Ranking variants of a minibinder against a bacterial virulence-associated protein

The target is a bacterial virulence-associated protein, or possibly one domain of it: MEVKQKLIPIHPGEILKDELDYLDISQAELARAINVSTRRINEICQAKRGISTDTALRLGFYFKMGEKGAEFWLNLQQKYERECLKGIVTRKGKEMRQQIRPLSKERLSI

The starting design is a 94-residue minibinder: SLSRMAQLFISEALDGLKEKGEAGALSTVEAETLISMLASLAGQAKSVEEAEETLDTWEEVAANAPKTPEIQKQLEDARKKIDAAIAKKKREAS

Computed backbone of the complex, before any changes:
């Protein structure tokens, strides 16, 4: 039984980049095929931009993934964000808390 | 290695069956989509390892696919492509 490593969160753009490499499709070619800017595809592949619902739909259609295609890309995005959250809570939680004024106890329901 | 996208997509579809508590059958539409992905991957395999990984994935899909003649024929056709790819890549590697 293989032990799975817990690694750096995997951005959905890494999966997209790997598939383009596997199929020998350039980012510019993909962008033209799904009618978005090459900049959008490049930023997704560099993990600088998340996958929106609009992009998820276009990718699902492009790769012929059926009605579950968009959901697949959105699930990858959501998983990435949840894994990032674990790291942010650990590393930035104290700093961020200093910048937030929490709801006062007088306004909390018991 | 085999396409990560295809592997993750197929894995997600199979895991969805477990969440539904079903006896493990894919719908006809789901099976057709996954079989089409397998056939495409077989045609794109670039090594013996990739071709054999496609076979492993085919076996998982076949175990969960509807037993209808149409789906079984599609599975058989995809299997022939995978077997041919394995044989071809083994010749090239030897």
């Amino acid at each position: 039984m293989e032990v799975k490593q817990k690694l750096i969160p995997i951005h959905p753009g890494e999966i997209l980049k790997d598939e383009l490499d596997y199929l020998d499709i350039s980012q510019a070619e993909l962008a033209r095929a799904i009618n978005v800017s090459t900049r959008r595809i490049n930023e997704i592949c560099q993990a600088k931009r998340g996958i929106s619902t609009d992009t998820a739909l276009r990718l699902g259609f492009y790769f012929k993934m059926g009605e579950k295609g968009a959901e697949f890309w959105l699930n990858l995005q959501q998983k990435y964000e949840r894994e990032c959250l674990k790291g942010i809570v650990t590393r930035k939680g104290k700093e961020m808390r200093q910048q937030i004024r929490p709801l006062s106890k007088e306004r909390l329901s018991i | 290695s085999l396409s990560r996208m295809a592997q993750l997509f197929i894995s997600e579809a199979l895991d969805g069956l477990k969440e539904k508590g079903e006896a493990g059958a894919l719908s006809t539409v789901e099976a057709e989509t996954l079989i089409s992905m397998l056939a495409s991957l077989a045609g794109q395999a670039k090594s013996v390892e990739e071709a054999e990984e496609t076979l492993d994935t085919w076996e998982e899909v076949a175990a969960n696919a509807p037993k209808t003649p149409e789906i079984q024929k599609q599975l058989e056709d995809a299997r022939k492509k995978i077997d041919a790819a394995i044989a071809k890549k083994k010749r090239e590697a030897s």

All structures and binding effects here are computed predictions, and none was measured.

The first mutant carries S3T. Binder Ser3, in a loop, hydrogen-bonds to target Glu19 and rests against target Tyr22. Should S3T be adopted, the target is predicted to be held far more weakly. No reliable pose emerges, so it is only an inference that threonine's extra methyl group crowds the site. The starting design stays.

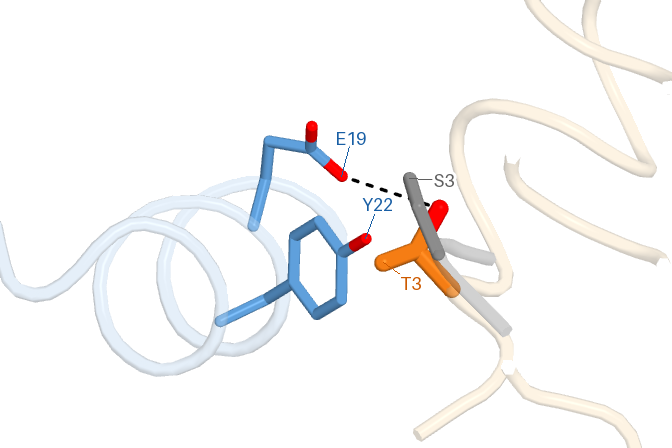
S3T beside target Glu19 and Tyr22, with the old side chain gray, the new one orange and target residues blue. The close-ups each come from a single predicted structure, whose polar contacts are dashed; the description keeps to bonds found in a majority of the models.

M5I and L8I change the binder's first helix. Met5 nestles among target Ile15, Glu19, Phe63, Met65, Phe72 and Trp73, while Leu8 touches target Ile15 and Phe72. Compared with the starting design, the pair produces far looser predicted binding and is dropped. The complex cannot be modelled with confidence. Isoleucine branches close to the backbone and may fit this hydrophobic patch poorly, though either mutation could be responsible.

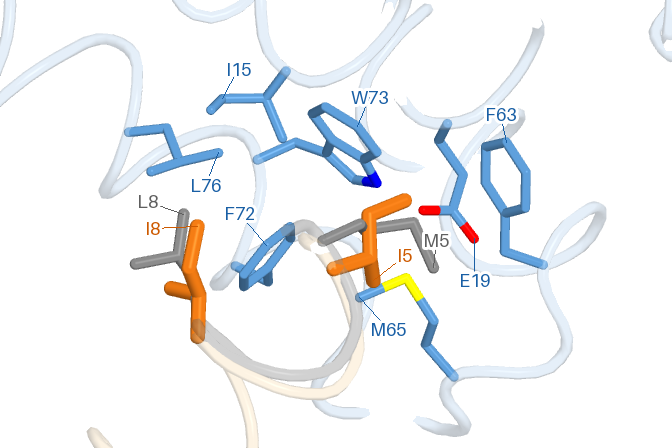
M5I and L8I near target Ile15, Phe63, Met65, Phe72 and Trp73.

M37F replaces a second-helix methionine that lies against target Met65. Its predicted effect on target engagement is a large improvement, and it is carried forward. Phe37 still meets target Met65, perhaps offering a broader, more rigid surface. Binder Glu12 gains contact with target Phe72 and binder Lys46 with target Tyr22, while binder Thr33 trades target Met65 for Lys68.

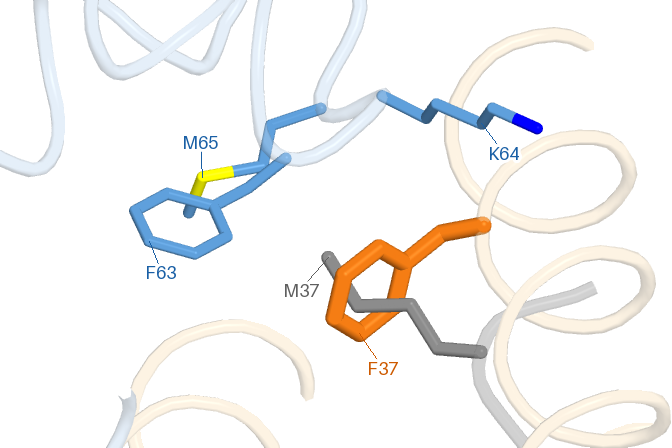
M37F beside target Phe63, Lys64 and Met65.

F37H swaps the ring resting on target Met65 for a smaller, polar one. With this mutation, the target is expected to be held far more weakly. His37 hydrogen-bonds to the backbone of target Lys64 but leaves Met65, and binder Lys46 loses target Tyr22. A hydrogen bond seems a poor substitute for hydrophobic packing here, and Phe37 stays.

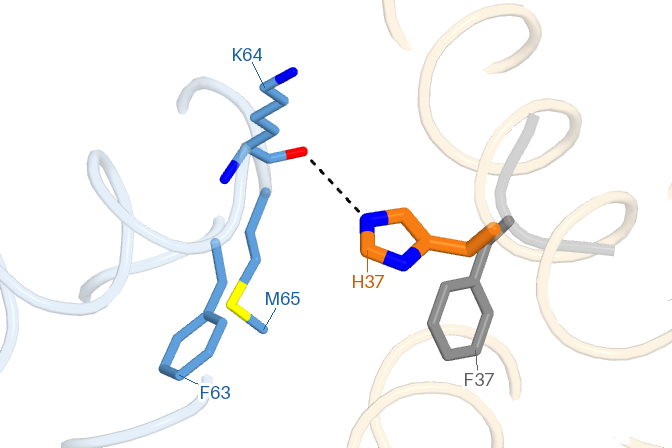
F37H beside target Phe63, Lys64 and Met65, with the old binder laid onto the new pose.

The next mutant combines F9W and K46Y. First-helix Phe9 touches target Met65, Lys68 and Phe72, while loop residue Lys46 leans on target Tyr22 and hydrogen-bonds to its backbone. Compared with the best design so far, the pair gives far looser computed binding and is set aside. The pose shifts: Trp9 loses target Lys68, Tyr46 finds no lasting partner, and binder Met5 and Phe37 leave target Met65. Either bulky ring might displace the binder.

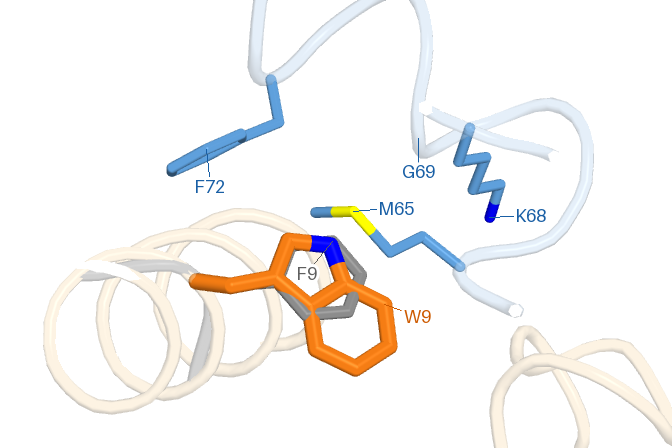
F9W among target Met65, Lys68, Gly69 and Phe72.

T33S removes a methyl group from a second-helix residue touching target Lys68. Predicted engagement improves, and the mutation is kept. Ser33 hydrogen-bonds to the backbone of target Met65, Glu67 and Lys68 and sits against Gly66 and Lys68. Binder Val29 now reaches target Glu67 and Lys68, and binder Glu30 also meets that lysine. The smaller side chain probably lets the helix settle closer.

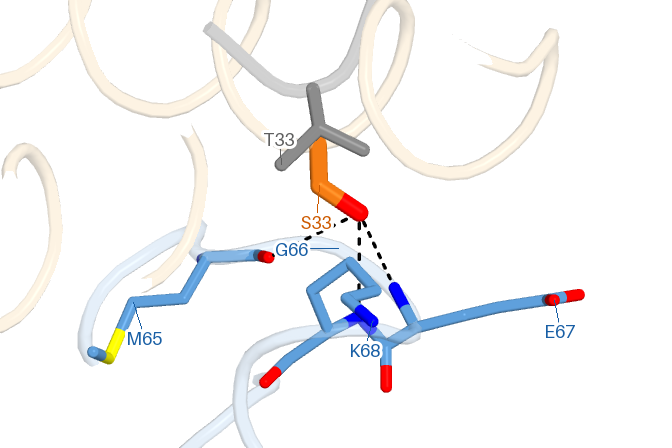
T33S beside target Met65, Gly66, Glu67 and Lys68.

M5V shortens the binder methionine lodged in the target's hydrophobic patch. Should it be adopted, the modelled hold on the target becomes far weaker, so Met5 stays. Val5 keeps target Glu19, Met65, Phe72 and Trp73 but misses Ile15 and Phe63, and binder Arg4 loses its salt bridge to target Glu14. Valine appears to lack the necessary reach and shape.

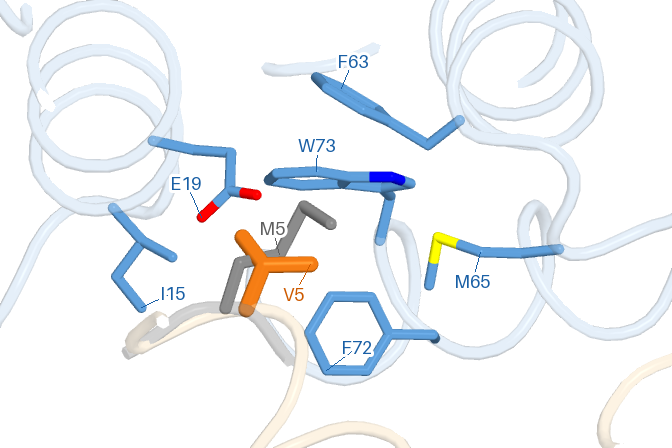
M5V among target Ile15, Glu19, Phe63, Met65, Phe72 and Trp73.

E19S alters the binder's own Glu19, a first-helix residue with no persistent target contact. Compared with the best design so far, it produces roughly equivalent predicted binding and is not kept. Ser19 also has no steady partner, which likely explains the indifference.

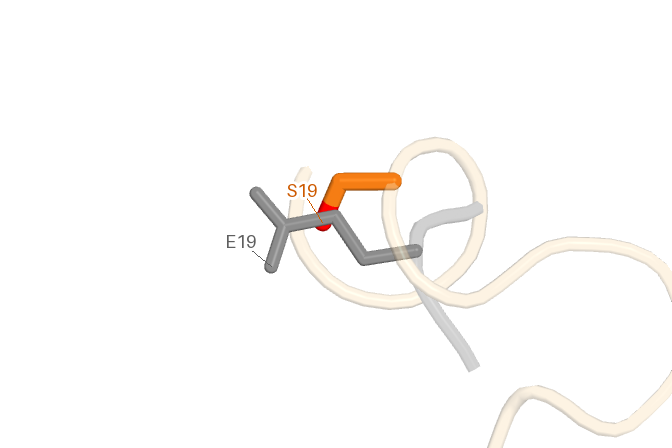
E19S, with no target residue near enough to draw.

K46T shortens the binder lysine that touches target Tyr22 and bonds to its backbone. Computed engagement is comparable to that of the best design so far, which stays unchanged. Thr46 keeps the packing without the hydrogen bond, suggesting that this bond adds little.

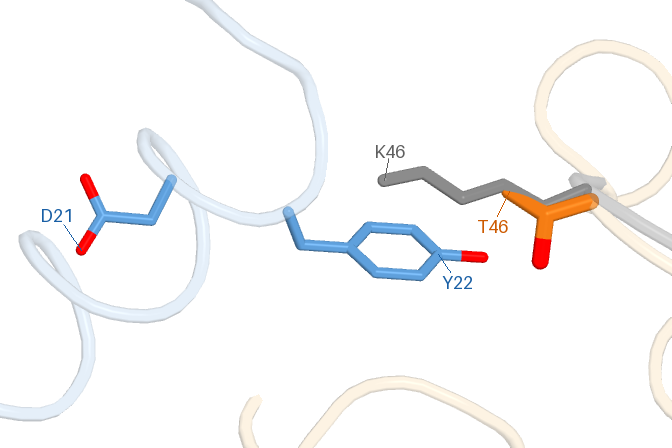
K46T beside target Asp21 and Tyr22.

K46R changes the same neighbor of target Tyr22, while P69A replaces a fourth-helix proline lacking steady target contact. With both, the target is expected to be held about equally tightly, and neither is kept. Arg46 rests on target Tyr22 without the hydrogen bond, and Ala69 gains no partner. Again, packing seems sufficient at position 46.

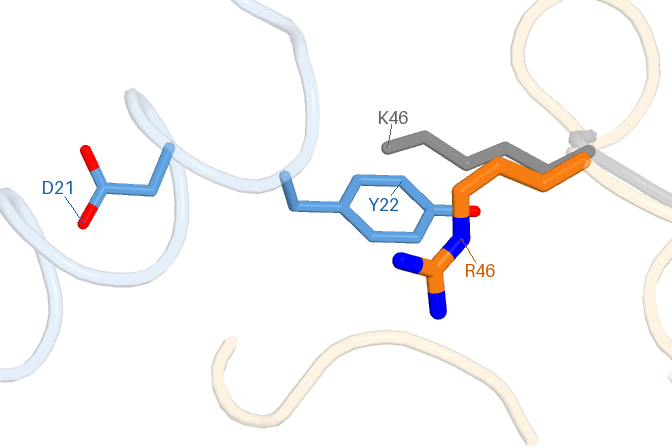
K46R beside target Asp21 and Tyr22.

E12R comes with A45S. First-helix Glu12 touches target Phe72 and hydrogen-bonds to target Asn75, while loop residue Ala45 grazes target Tyr22. Against the best design so far, the pair produces far looser predicted binding and is rejected. There is no dependable pose to inspect. A longer, oppositely charged side chain could disrupt the bond to target Asn75, but A45S may contribute too.

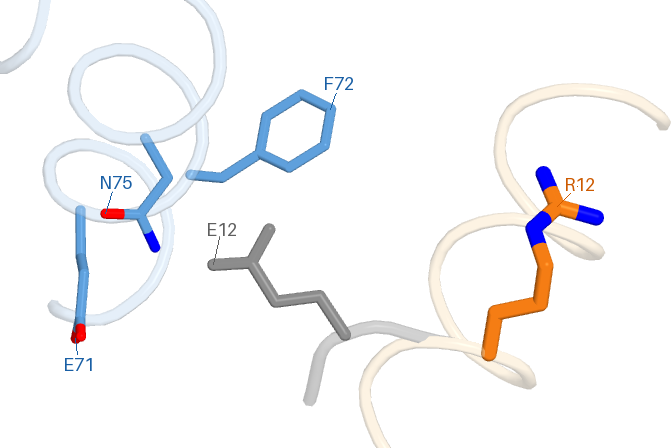
E12R laid onto the earlier pose, near target Glu71, Phe72 and Asn75.

F9W now accompanies S33E. Binder Phe9 touches target Met65, Lys68 and Phe72, and binder Ser33 bonds to the nearby target backbone. The predicted effect is greatly reduced engagement, so both are dropped. Trp9 retains its partners, but Glu33 touches only target Gly66, binder Val29 disengages, and binder Ser36 loses its hydrogen bond to the backbone of target Lys64. The losses cluster around position 33, although that does not clear tryptophan.

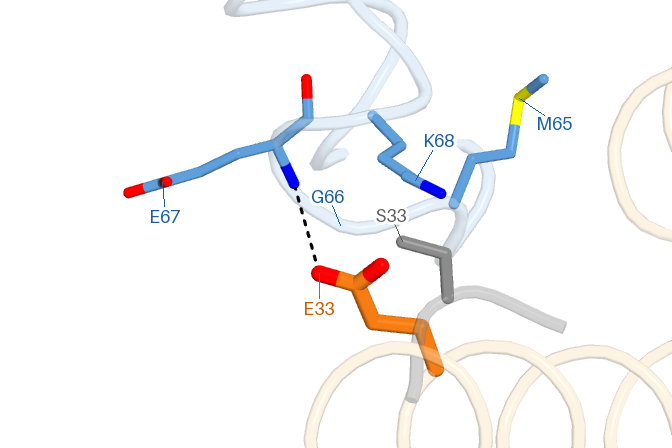
S33E beside target Met65, Gly66, Glu67 and Lys68.

R4S is paired with S36T. First-helix Arg4 forms salt bridges with target Glu14 and Asp18 and touches Ile15, while second-helix Ser36 bonds to the backbone of target Lys64. Should both be adopted, the target is predicted to be held far more weakly, so neither is kept. Neither new residue makes steady contact, and binder Ser33 loses target Gly66 and Glu67. Lost charge pairing and crowding by threonine are both plausible causes.

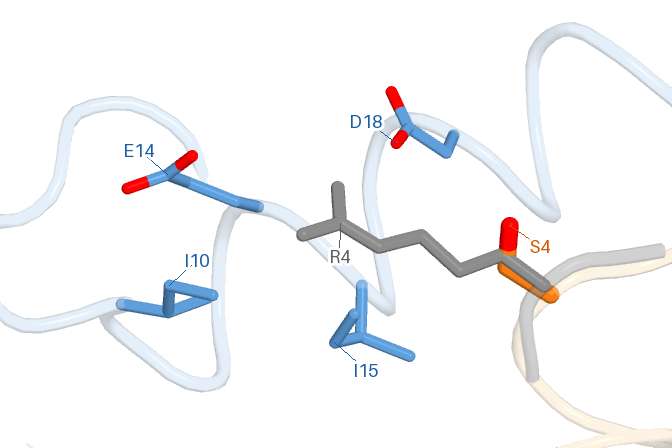
R4S near target Ile10, Glu14, Ile15 and Asp18.

M5Y puts an aromatic ring where binder Met5 reaches among target Ile15, Phe63, Phe72 and their neighbors. Compared with the best design so far, it gives far looser computed binding and is discarded. No trustworthy pose results. Together with valine's outcome, this suggests that the patch suits a long, flexible, unbranched side chain.

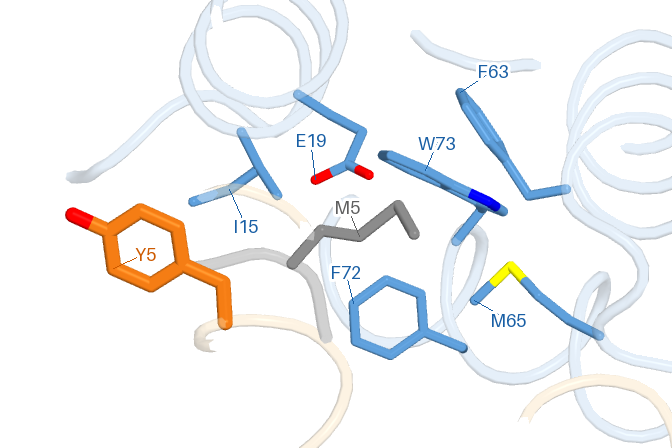
M5Y laid onto the earlier pose, among target Ile15, Phe63, Met65, Phe72 and Trp73.

A13V and I86L change residues in the binder's first and fourth helices, neither in steady contact with the target. Predicted engagement improves, and both are carried forward. Val13 just brushes target Lys68, Leu86 has no regular partner, and binder Ser33 loses its bond to target Met65. These contacts do not explain the gain, and neither mutation can be credited alone.

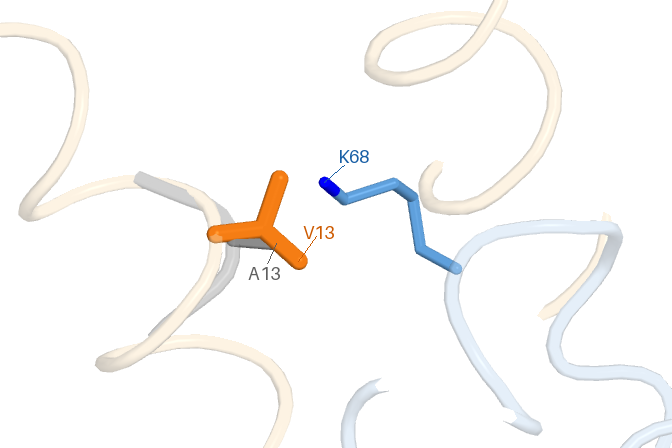
A13V near target Lys68.

S33E is next tried alone, replacing the serine that touches target Gly66 and Lys68 and bonds to the backbone of Glu67 and Lys68. With it, the target is expected to be held more weakly, so Ser33 stays. Glu33 preserves those contacts, but binder Val29 and Ser36 lose theirs. New interactions, including a salt bridge from binder Glu30 to target Lys68, apparently fail to compensate. The longer side chain may prop the helix away.

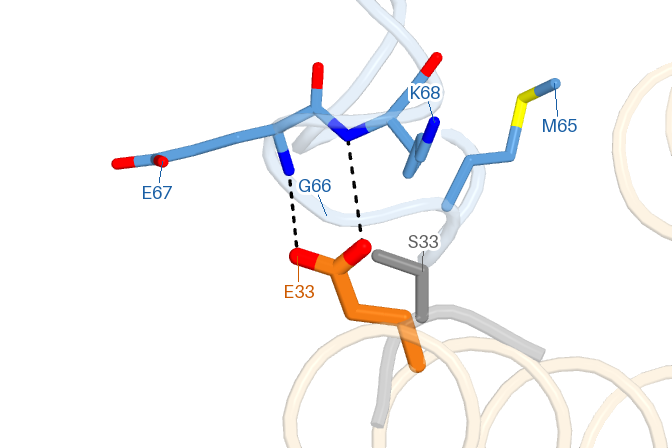
S33E near target Met65, Gly66, Glu67 and Lys68.

F37S removes the ring of binder Phe37, which covers target Met65 while its backbone bonds to that of target Lys64. Compared with the best design so far, it produces far looser predicted binding and is dropped. Ser37 makes no lasting contact, binder Val29 disengages, and binder Ser33 leaves target Gly66. As with histidine, losing hydrophobic cover is the likely cost.

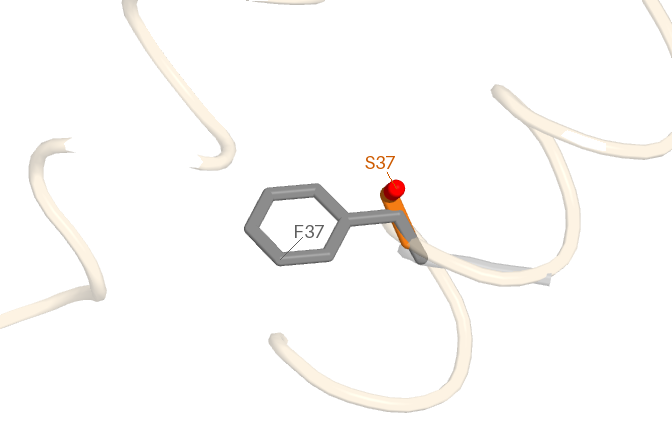
F37S, with the old binder laid onto the new pose and no target residue near enough to draw.

E30W and S33Q enlarge two second-helix residues: Glu30, which touches target Lys68, and Ser33, which bonds to the backbone of target Glu67 and Lys68. Computed engagement is greatly reduced, and neither is kept. The pose is too uncertain to give contacts. Crowding would fit the other results at position 33, but the tryptophan could also be responsible.

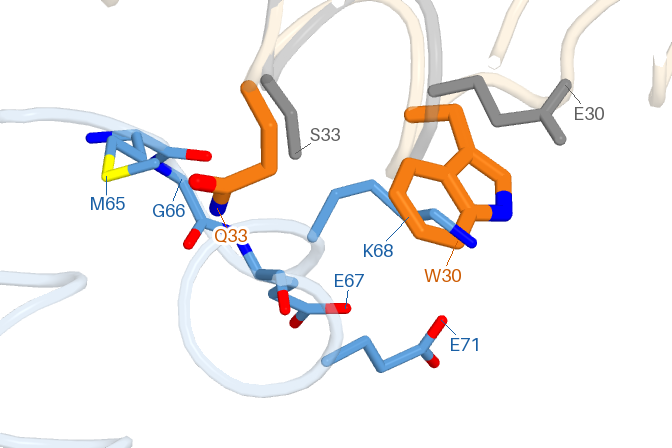
E30W and S33Q laid onto the earlier pose, near target Gly66, Glu67, Lys68 and Glu71.

The best design overall carries M37F, T33S, A13V and I86L. It has a confidently modelled interface and is predicted to bind far more tightly than the start.

Its sequence is: SLSRMAQLFISEVLDGLKEKGEAGALSTVEAESLISFLASLAGQAKSVEEAEETLDTWEEVAANAPKTPEIQKQLEDARKKIDAALAKKKREAS

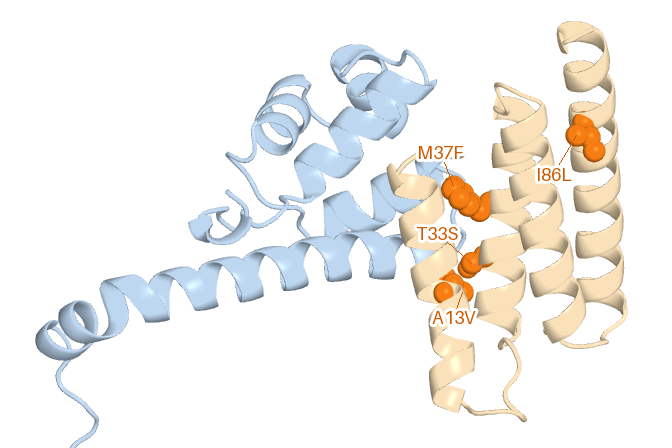
The final complex, with the target pale blue, the binder pale orange and side chains that differ from the start as orange spheres.

Against this target, the predictions favor a hydrophobic center in which binder Met5, Leu8, Phe9 and Phe37 cover the patch around target Ile15, Met65 and Phe72. The clearest preferences are for flexible methionine at position 5 and a nonpolar aromatic ring at 37. Around this center they favor small serines at binder position 3, bonding to target Glu19, and at 33, bonding to the backbone of target Glu67 and Lys68.

Paired mutations give less direct support for keeping binder Arg4 against target Glu14 and Asp18, binder Glu12 against target Asn75, and binder Ser36 against target Lys64. Binder Val13 and Leu86 are favored as a pair, for unclear reasons. Binder position 46 accepts lysine, threonine or arginine against target Tyr22, and position 19 tolerates serine. The predictions disfavor branched or aromatic side chains at 5, polar ones at 37 and enlargement of the serines at 3 and 33. Tryptophan at 9 also deserves caution, though it appears only alongside other mutations.